# Designing a minibinder against a DUF493 protein

The target was a DUF493 domain-containing protein from a Flavobacteriales bacterium.

Target sequence: MDKYKGLKEKLSKQEFPCKYMFKFIITQAKLVELNPYFKDAQIKTKPSSKGTYISFTAVVIAVSADEIIERYKSLSHIEGLISL

Starting binder sequence: DEIIKFKFKVSSKVSKEIIELIRENLKEYLKLLKEEFGDEVEIKYIYYDNNTIYVYFVRYGVEEYSGKKSLSYDEFVDLLELIVEFVLEELLEN

Backbone model:
Amino acid sequence: MDKYKGLKEKLSKQEFPCKYMFKFIITQAKLVELNPYFKDAQIKTKPSSKGTYISFTAVVIAVSADEIIERYKSLSHIEGLISL
Amino acid sequence: DEIIKFKFKVSSKVSKEIIELIRENLKEYLKLLKEEFGDEVEIKYIYYDNNTIYVYFVRYGVEEYSGKKSLSYDEFVDLLELIVEFVLEELLEN
Repeated sequence: MDKYKGLKEKLSKQEFPCKYMFKFIITQAKLVELNPYFKDAQIKTKPSSKGTYISFTAVVIAVSADEIIERYKSLSHIEGLISL
Repeated sequence: DEIIKFKFKVSSKVSKEIIELIRENLKEYLKLLKEEFGDEVEIKYIYYDNNTIYVYFVRYGVEEYSGKKSLSYDEFVDLLELIVEFVLEELLEN
């Protein structure tokens, strides 16, 4: 509940629309769970040296702070997702 | 105790102030990893020499009754590599 308070405060100072970068670390096996959430984004991935993890970067054009917050909330069920 | 060492080539000089920013950012992510996997990790050294940053960690014993599954050494090193790369890219890109 309150874990988005700091992000909301930061975004309240942001002019919209704007580019927003989501950056995650996740396993290769779980990558398929991320893709549907970022169909509207420019996506870049980079695997770790041994391939166990993937750095997932998605740049979106966000129209509001609420859009960004809702995207994080929709992903909160994904186990092992590390948000950078 | 497990020792984890990384070295990364960088294109710019790295001041003592930048080293401390890297340390501070890494500490925040190490807290996140402790919450997620139960690992206790300490930053042993960060230093810059000859266009290269060296980052040394020590991972301590991982026996916890938290219900979290510890990563193997190789898995943890692989994950930590991506985190260090991210911090360096944020602070040193250019």

Every structure and binding effect described here was computed rather than measured.

## The binder's helices and supporting loops

Trial 1 combined F37Y, E75Q and E85N, which according to the model likely diminished binding. On the binder's first helix, Y37 lay against target I82 as F37 had. On the second, position 75 left target T52, and the short, neutral N85 gave up the salt bridge to target K46. Either loss could have contributed.

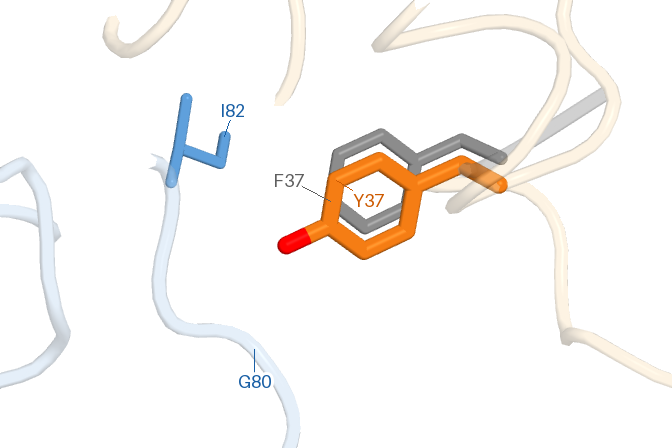
F37Y beside target G80 and I82, with the old side chain gray, the new one orange and target residues blue. The close-ups each come from a single predicted structure, whose polar contacts are dashed; the text counts only contacts that most of the models share.

In trial 2, E81Y and F86S made the predicted interaction weaker than that of the working design, still the starting sequence. Binder Y81 lost the glutamate's hydrogen bonds to target S49, while S86 exchanged packing against target K23 and L84 for hydrogen bonds to that lysine.

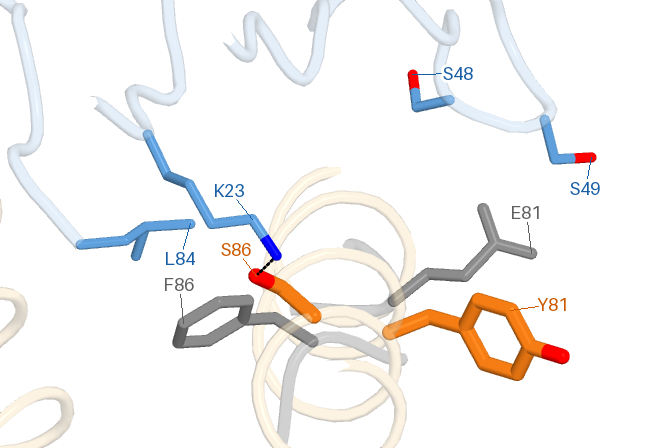
F86S and E81Y with target K23, S48, S49 and L84.

Introduced in trial 3, K69L severely compromised the predicted affinity. The model could no longer place the binder reliably. This loop position had made no stable contact with the target, so the contacts offered no explanation.

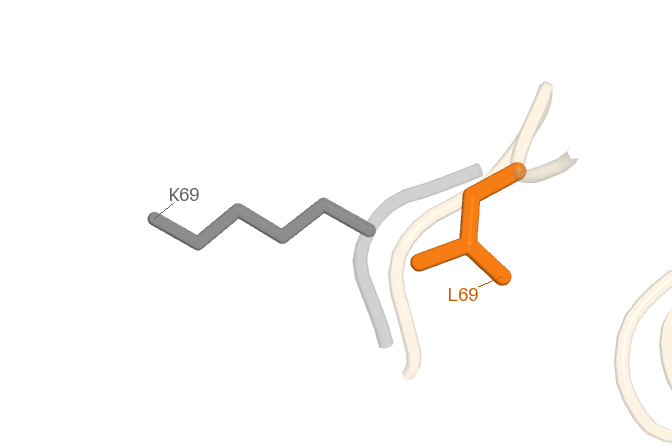
K69L overlaid on the working design's pose, with no target residue nearby.

Trial 4 brought in L71F, E75M and E81P, which the model suggested would reduce binding. Binder F71 reached target I82 from its loop, but M75 left target T52 and P81 lost the hydrogen bonds to target S49. Proline may also have distorted the second helix.

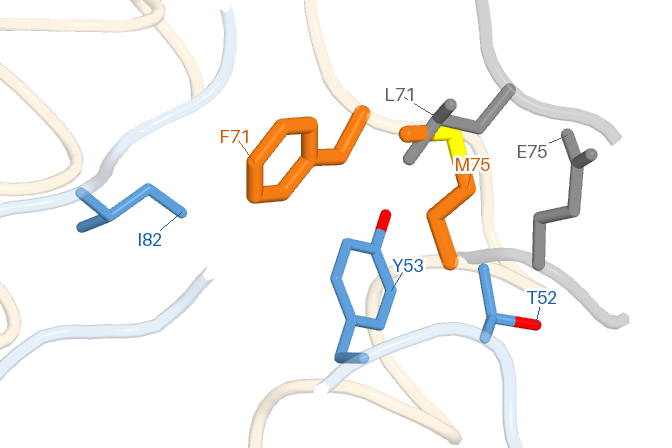
E75M and L71F with target T52, Y53 and I82.

In trial 5, K9P left the computed interaction about as strong as the working design's and was not kept. Neither residue engaged the target from this site on the binder's first strand.

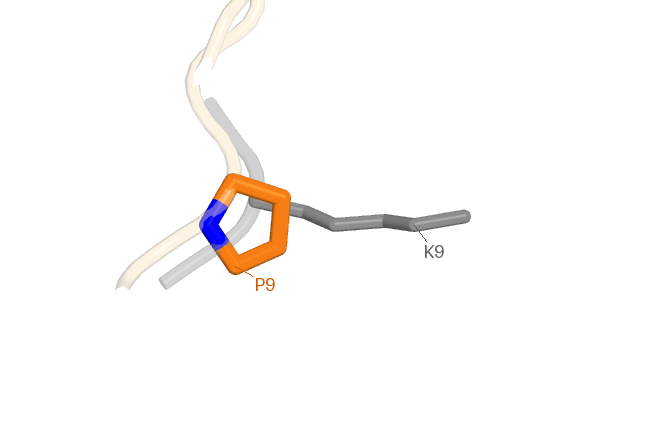
K9P, with no target residue close enough to draw.

## The target's S48–T52 loop and neighbouring strands

Trial 6 paired K69L with D78Q, and the expected affinity was conserved. On the second helix, Q78 retained most of the aspartate's hydrogen bonding to the target's S48–T52 loop and also reached target Y53, suggesting that the charge was dispensable. The contacts did not show why K69L was tolerated this time. Neither change was kept.

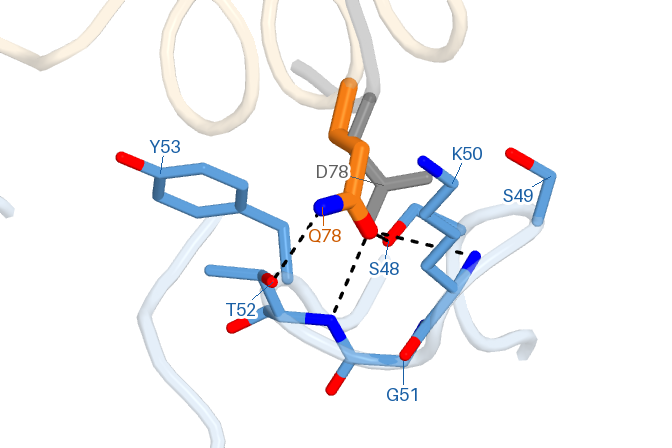
D78Q against target residues S48 through Y53.

By the model's account, L33I, E36M and F86M in trial 7 likely had no net effect on binding. Binder I33 lost a faint contact with target I82, while nearby M36 settled against target G80 and I82. The flexible, nonpolar M86 kept target L84 and traded K23 for I25 and S55. The working design stayed unchanged.

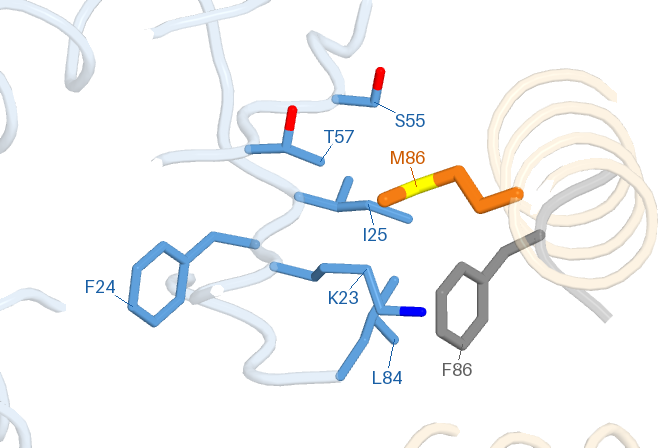
F86M among target K23, I25, S55 and L84.

In trial 8, I3L and D78Q made the modelled interaction neither stronger nor weaker, and were set aside. Binder position 3, in a loop, stayed out of the interface, and Q78 repeated its contacts from trial 6.

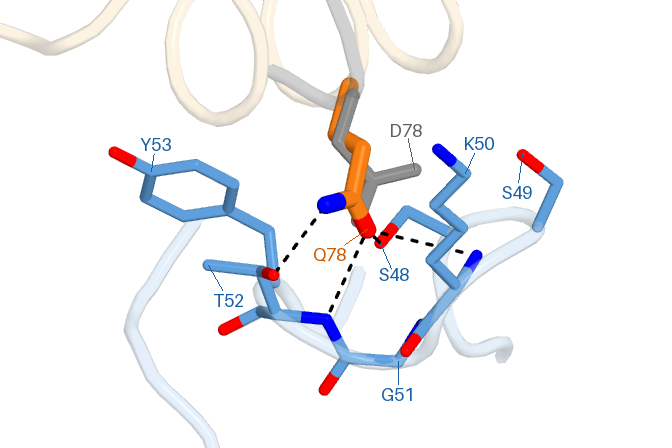
D78Q beside the target's S48–T52 loop and Y53.

Trial 9 introduced L82S and E85Y, which lowered the predicted affinity. Binder L82 had nestled among target I25, S48, Y53, I54 and S55, of which the small serine reached only I25. Binder Y85 replaced the salt bridge with packing against target K46 and S55. Both an underfilled site and the lost charge pair were plausible causes.

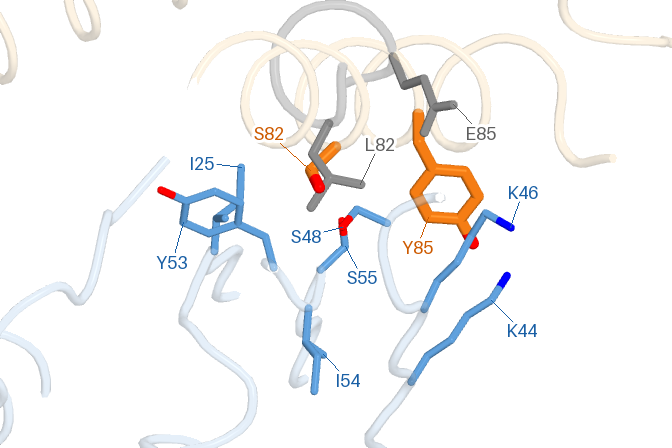
L82S and E85Y with target I25, K46, Y53 and S55.

The model indicated that D78N and E81T, in trial 10, likely diminished binding greatly. No dependable complex emerged. Both original residues had hydrogen-bonded to the target's S48–T52 loop, so altering them together may have released it.

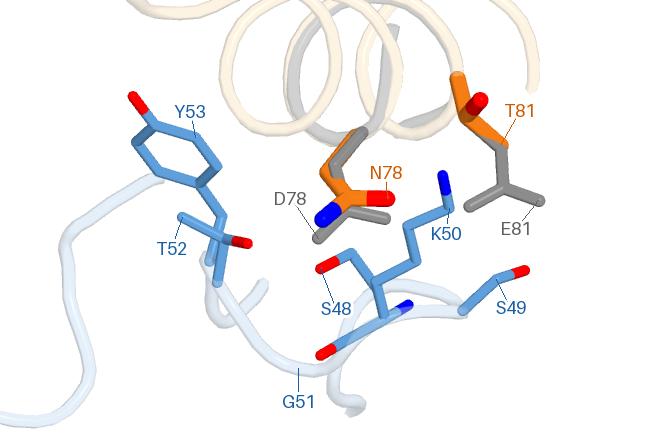
D78N and E81T overlaid on the working design's pose, near target S48 through Y53.

In trial 11, L79S, L82F and E85N made the predicted interaction far weaker than the working design's. The binder's placement became uncertain. Its two leucines had shared target I25 and Y53, and E85 had paired with target K46. A small polar residue beside a bulky ring may have fitted that surface poorly.

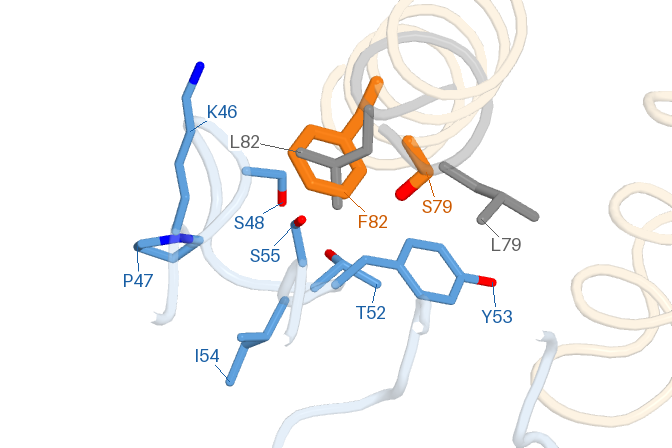
L82F and L79S with target S48, Y53, I54 and S55.

Trial 12 combined F37Y, D78Q and L79I, which improved the computed affinity. Binder Y37 stayed on target I82, Q78 bonded to target S48 and T52, and I79 kept the leucine's partners, target I25, Y53 and I82. Nearby, binder E75 gained a hydrogen bond to target Y53. Isoleucine's different branching may have adjusted the fit, but no change could be credited separately. All three entered the working design.

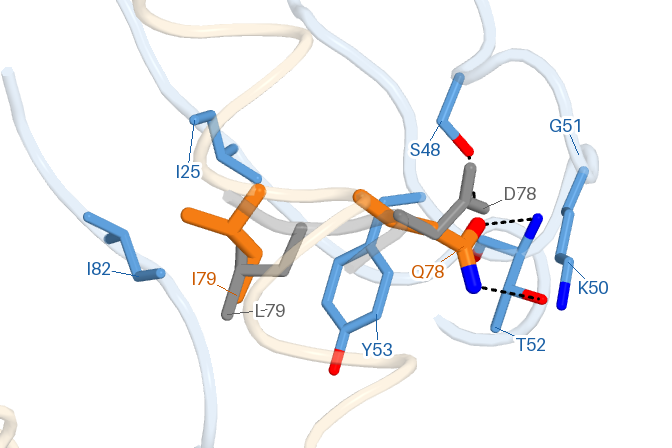
D78Q and L79I with target I25, S48, T52, Y53 and I82.

In trial 13, L82R was predicted to diminish binding sharply. The model found no convincing bound arrangement, probably because a long, charged arginine did not suit the leucine's snug site among target I25, Y53 and S55.

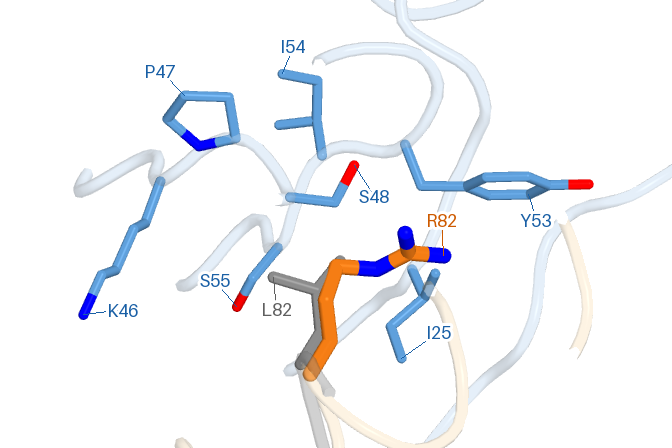
L82R overlaid on the working design's pose, near target I25, Y53 and S55.

## The first helix and the polar rim

In trial 14, L32A made the modelled interaction stronger than the working design's and was carried forward. On the first helix, both leucine and alanine only grazed the target around I82 and S83. However, binder Y29 gained a hydrogen bond to target K23, and binder E36 gained one to the backbone of target G80. A smaller side chain may have let the helix settle, although binder I83 and F86 lost some packing.

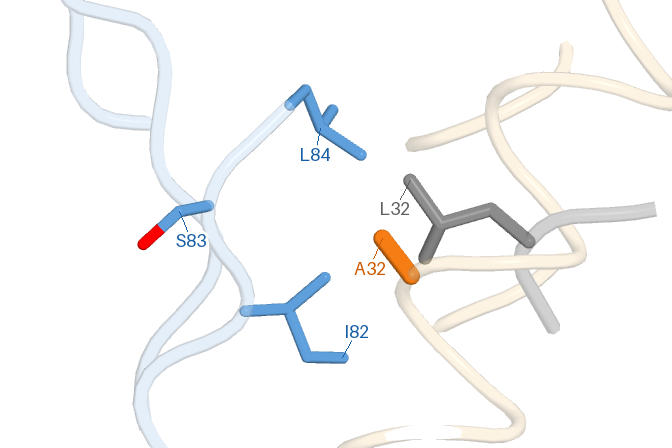
L32A facing target I82, S83 and L84.

Trial 15 introduced E75L, Q78Y and E81V, and the expected affinity fell steeply. The complex could not be modelled with confidence. Binder E75 had rested on target Y53, while Q78 and E81 had bonded to the adjoining target loop, whose polar groups probably suited the more hydrophobic replacements poorly.

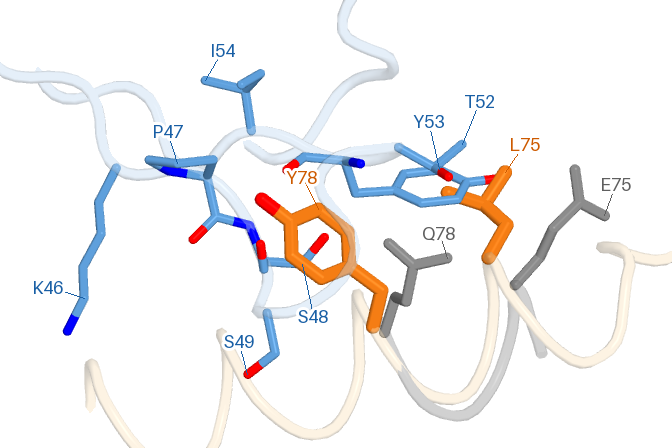
Q78Y and E75L overlaid on the working design's pose, near target S48, T52 and Y53.

According to the model, L21A and Y60K in trial 16 likely enhanced binding, and both joined the working design. These positions, on the binder's first helix and third strand, made no lasting target contact before or after. Binder I83 lost its packing against target I25, which left the gain unexplained.

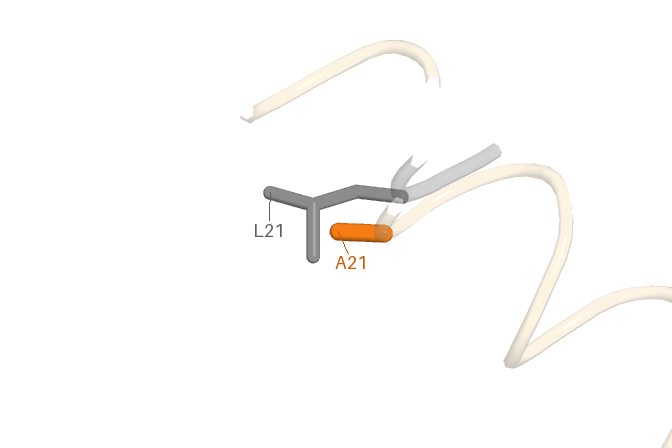
L21A, with no target residue within drawing range.

## Around target K23 and Y53

In trial 17, E90K weakened the predicted interaction relative to the working design. Binder E90, late in the second helix, had formed a salt bridge with target K23. Lysine broke that pair and may have repelled its former partner, which also lost its hydrogen bond to binder Y29.

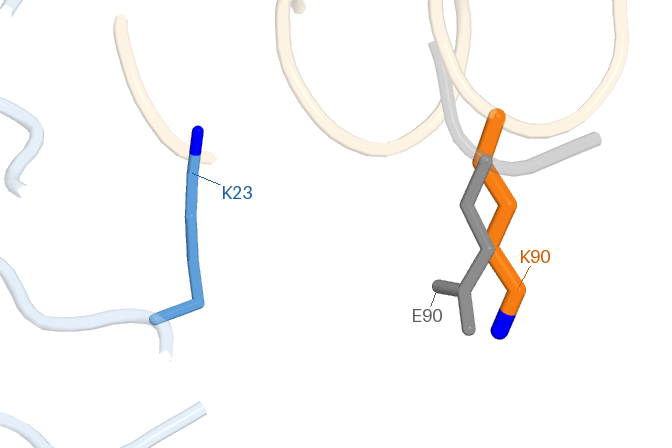
E90K opposite target K23.

Introduced alone in trial 18, F86S conserved the computed affinity and was not retained. The ring had covered target K23, I25, S55, T57 and L84, whereas serine simply hydrogen-bonded to target K23, perhaps compensating. This pointed to E81Y as the liability in trial 2, though the working design had changed since.

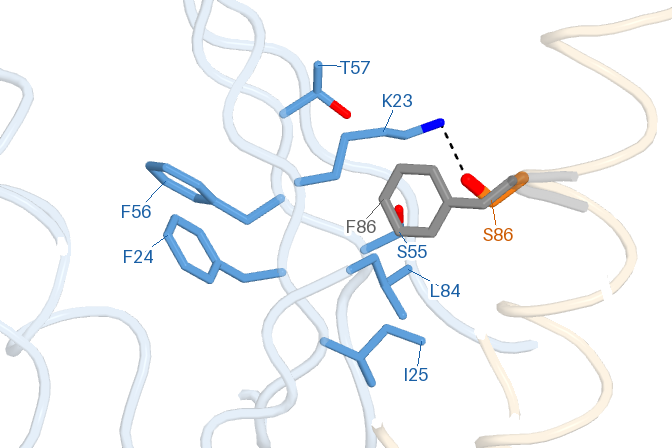
F86S with target K23, I25, S55, T57 and L84.

In trial 19, the model suggested that E75D had no appreciable effect on binding. The shorter acid preserved both the hydrogen bond and the packing with target Y53. The working design kept its glutamate.

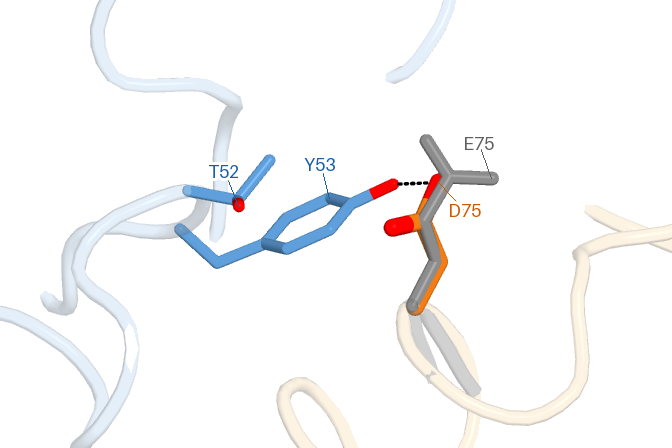
E75D next to target T52 and Y53.

## The interface as a whole

The best design came from trial 16 and carried L21A, L32A, F37Y, Y60K, D78Q and L79I. It was predicted to bind far better than the starting binder, with a confidently modelled interface.

Final binder sequence: DEIIKFKFKVSSKVSKEIIEAIRENLKEYLKALKEEYGDEVEIKYIYYDNNTIYVYFVRKGVEEYSGKKSLSYDEFVQILELIVEFVLEELLEN

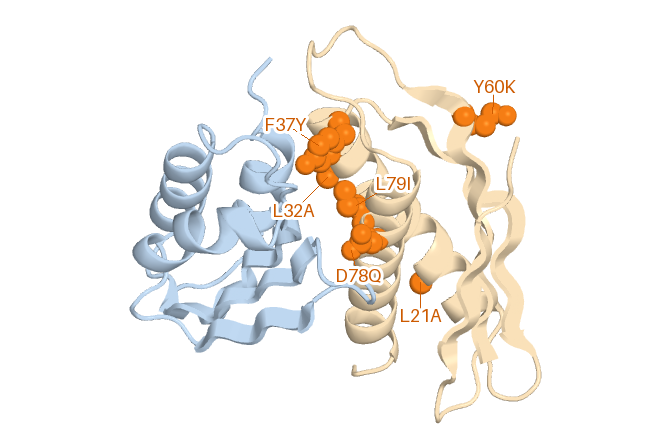
The whole final complex, with the target pale blue, the binder pale orange and side chains that differ from the start as orange spheres.

The predictions favored an aliphatic centre on the binder's second helix, with I79 and L82 covering target I25 and Y53. Arginine at binder position 82 was strongly disfavored, and combinations containing serine or phenylalanine there also fared worse. Position 86 was more forgiving despite its broad contacts, accepting serine alone and methionine alongside other changes.

Around that centre, the predictions favored polar partners: glutamine or aspartate at binder position 78 and glutamate at 81 for the target's S48–T52 loop, and either acid at 75 for target Y53. Binder D74, E85, E89 and E90 paired with target K50, K46, K44 and K23 respectively. Every trial replacing E81 or E85 did worse, though always with other changes, and reversing the charge at 90 was harmful by itself.

On the first helix, the model preferred a small alanine at 32, with binder Y29, E36 and Y37 lying along the target's G80–L84 stretch. Overall, the predictions argued against placing charge in the aliphatic centre, removing the target loop's hydrogen-bond partners, or facing target K23 with another lysine.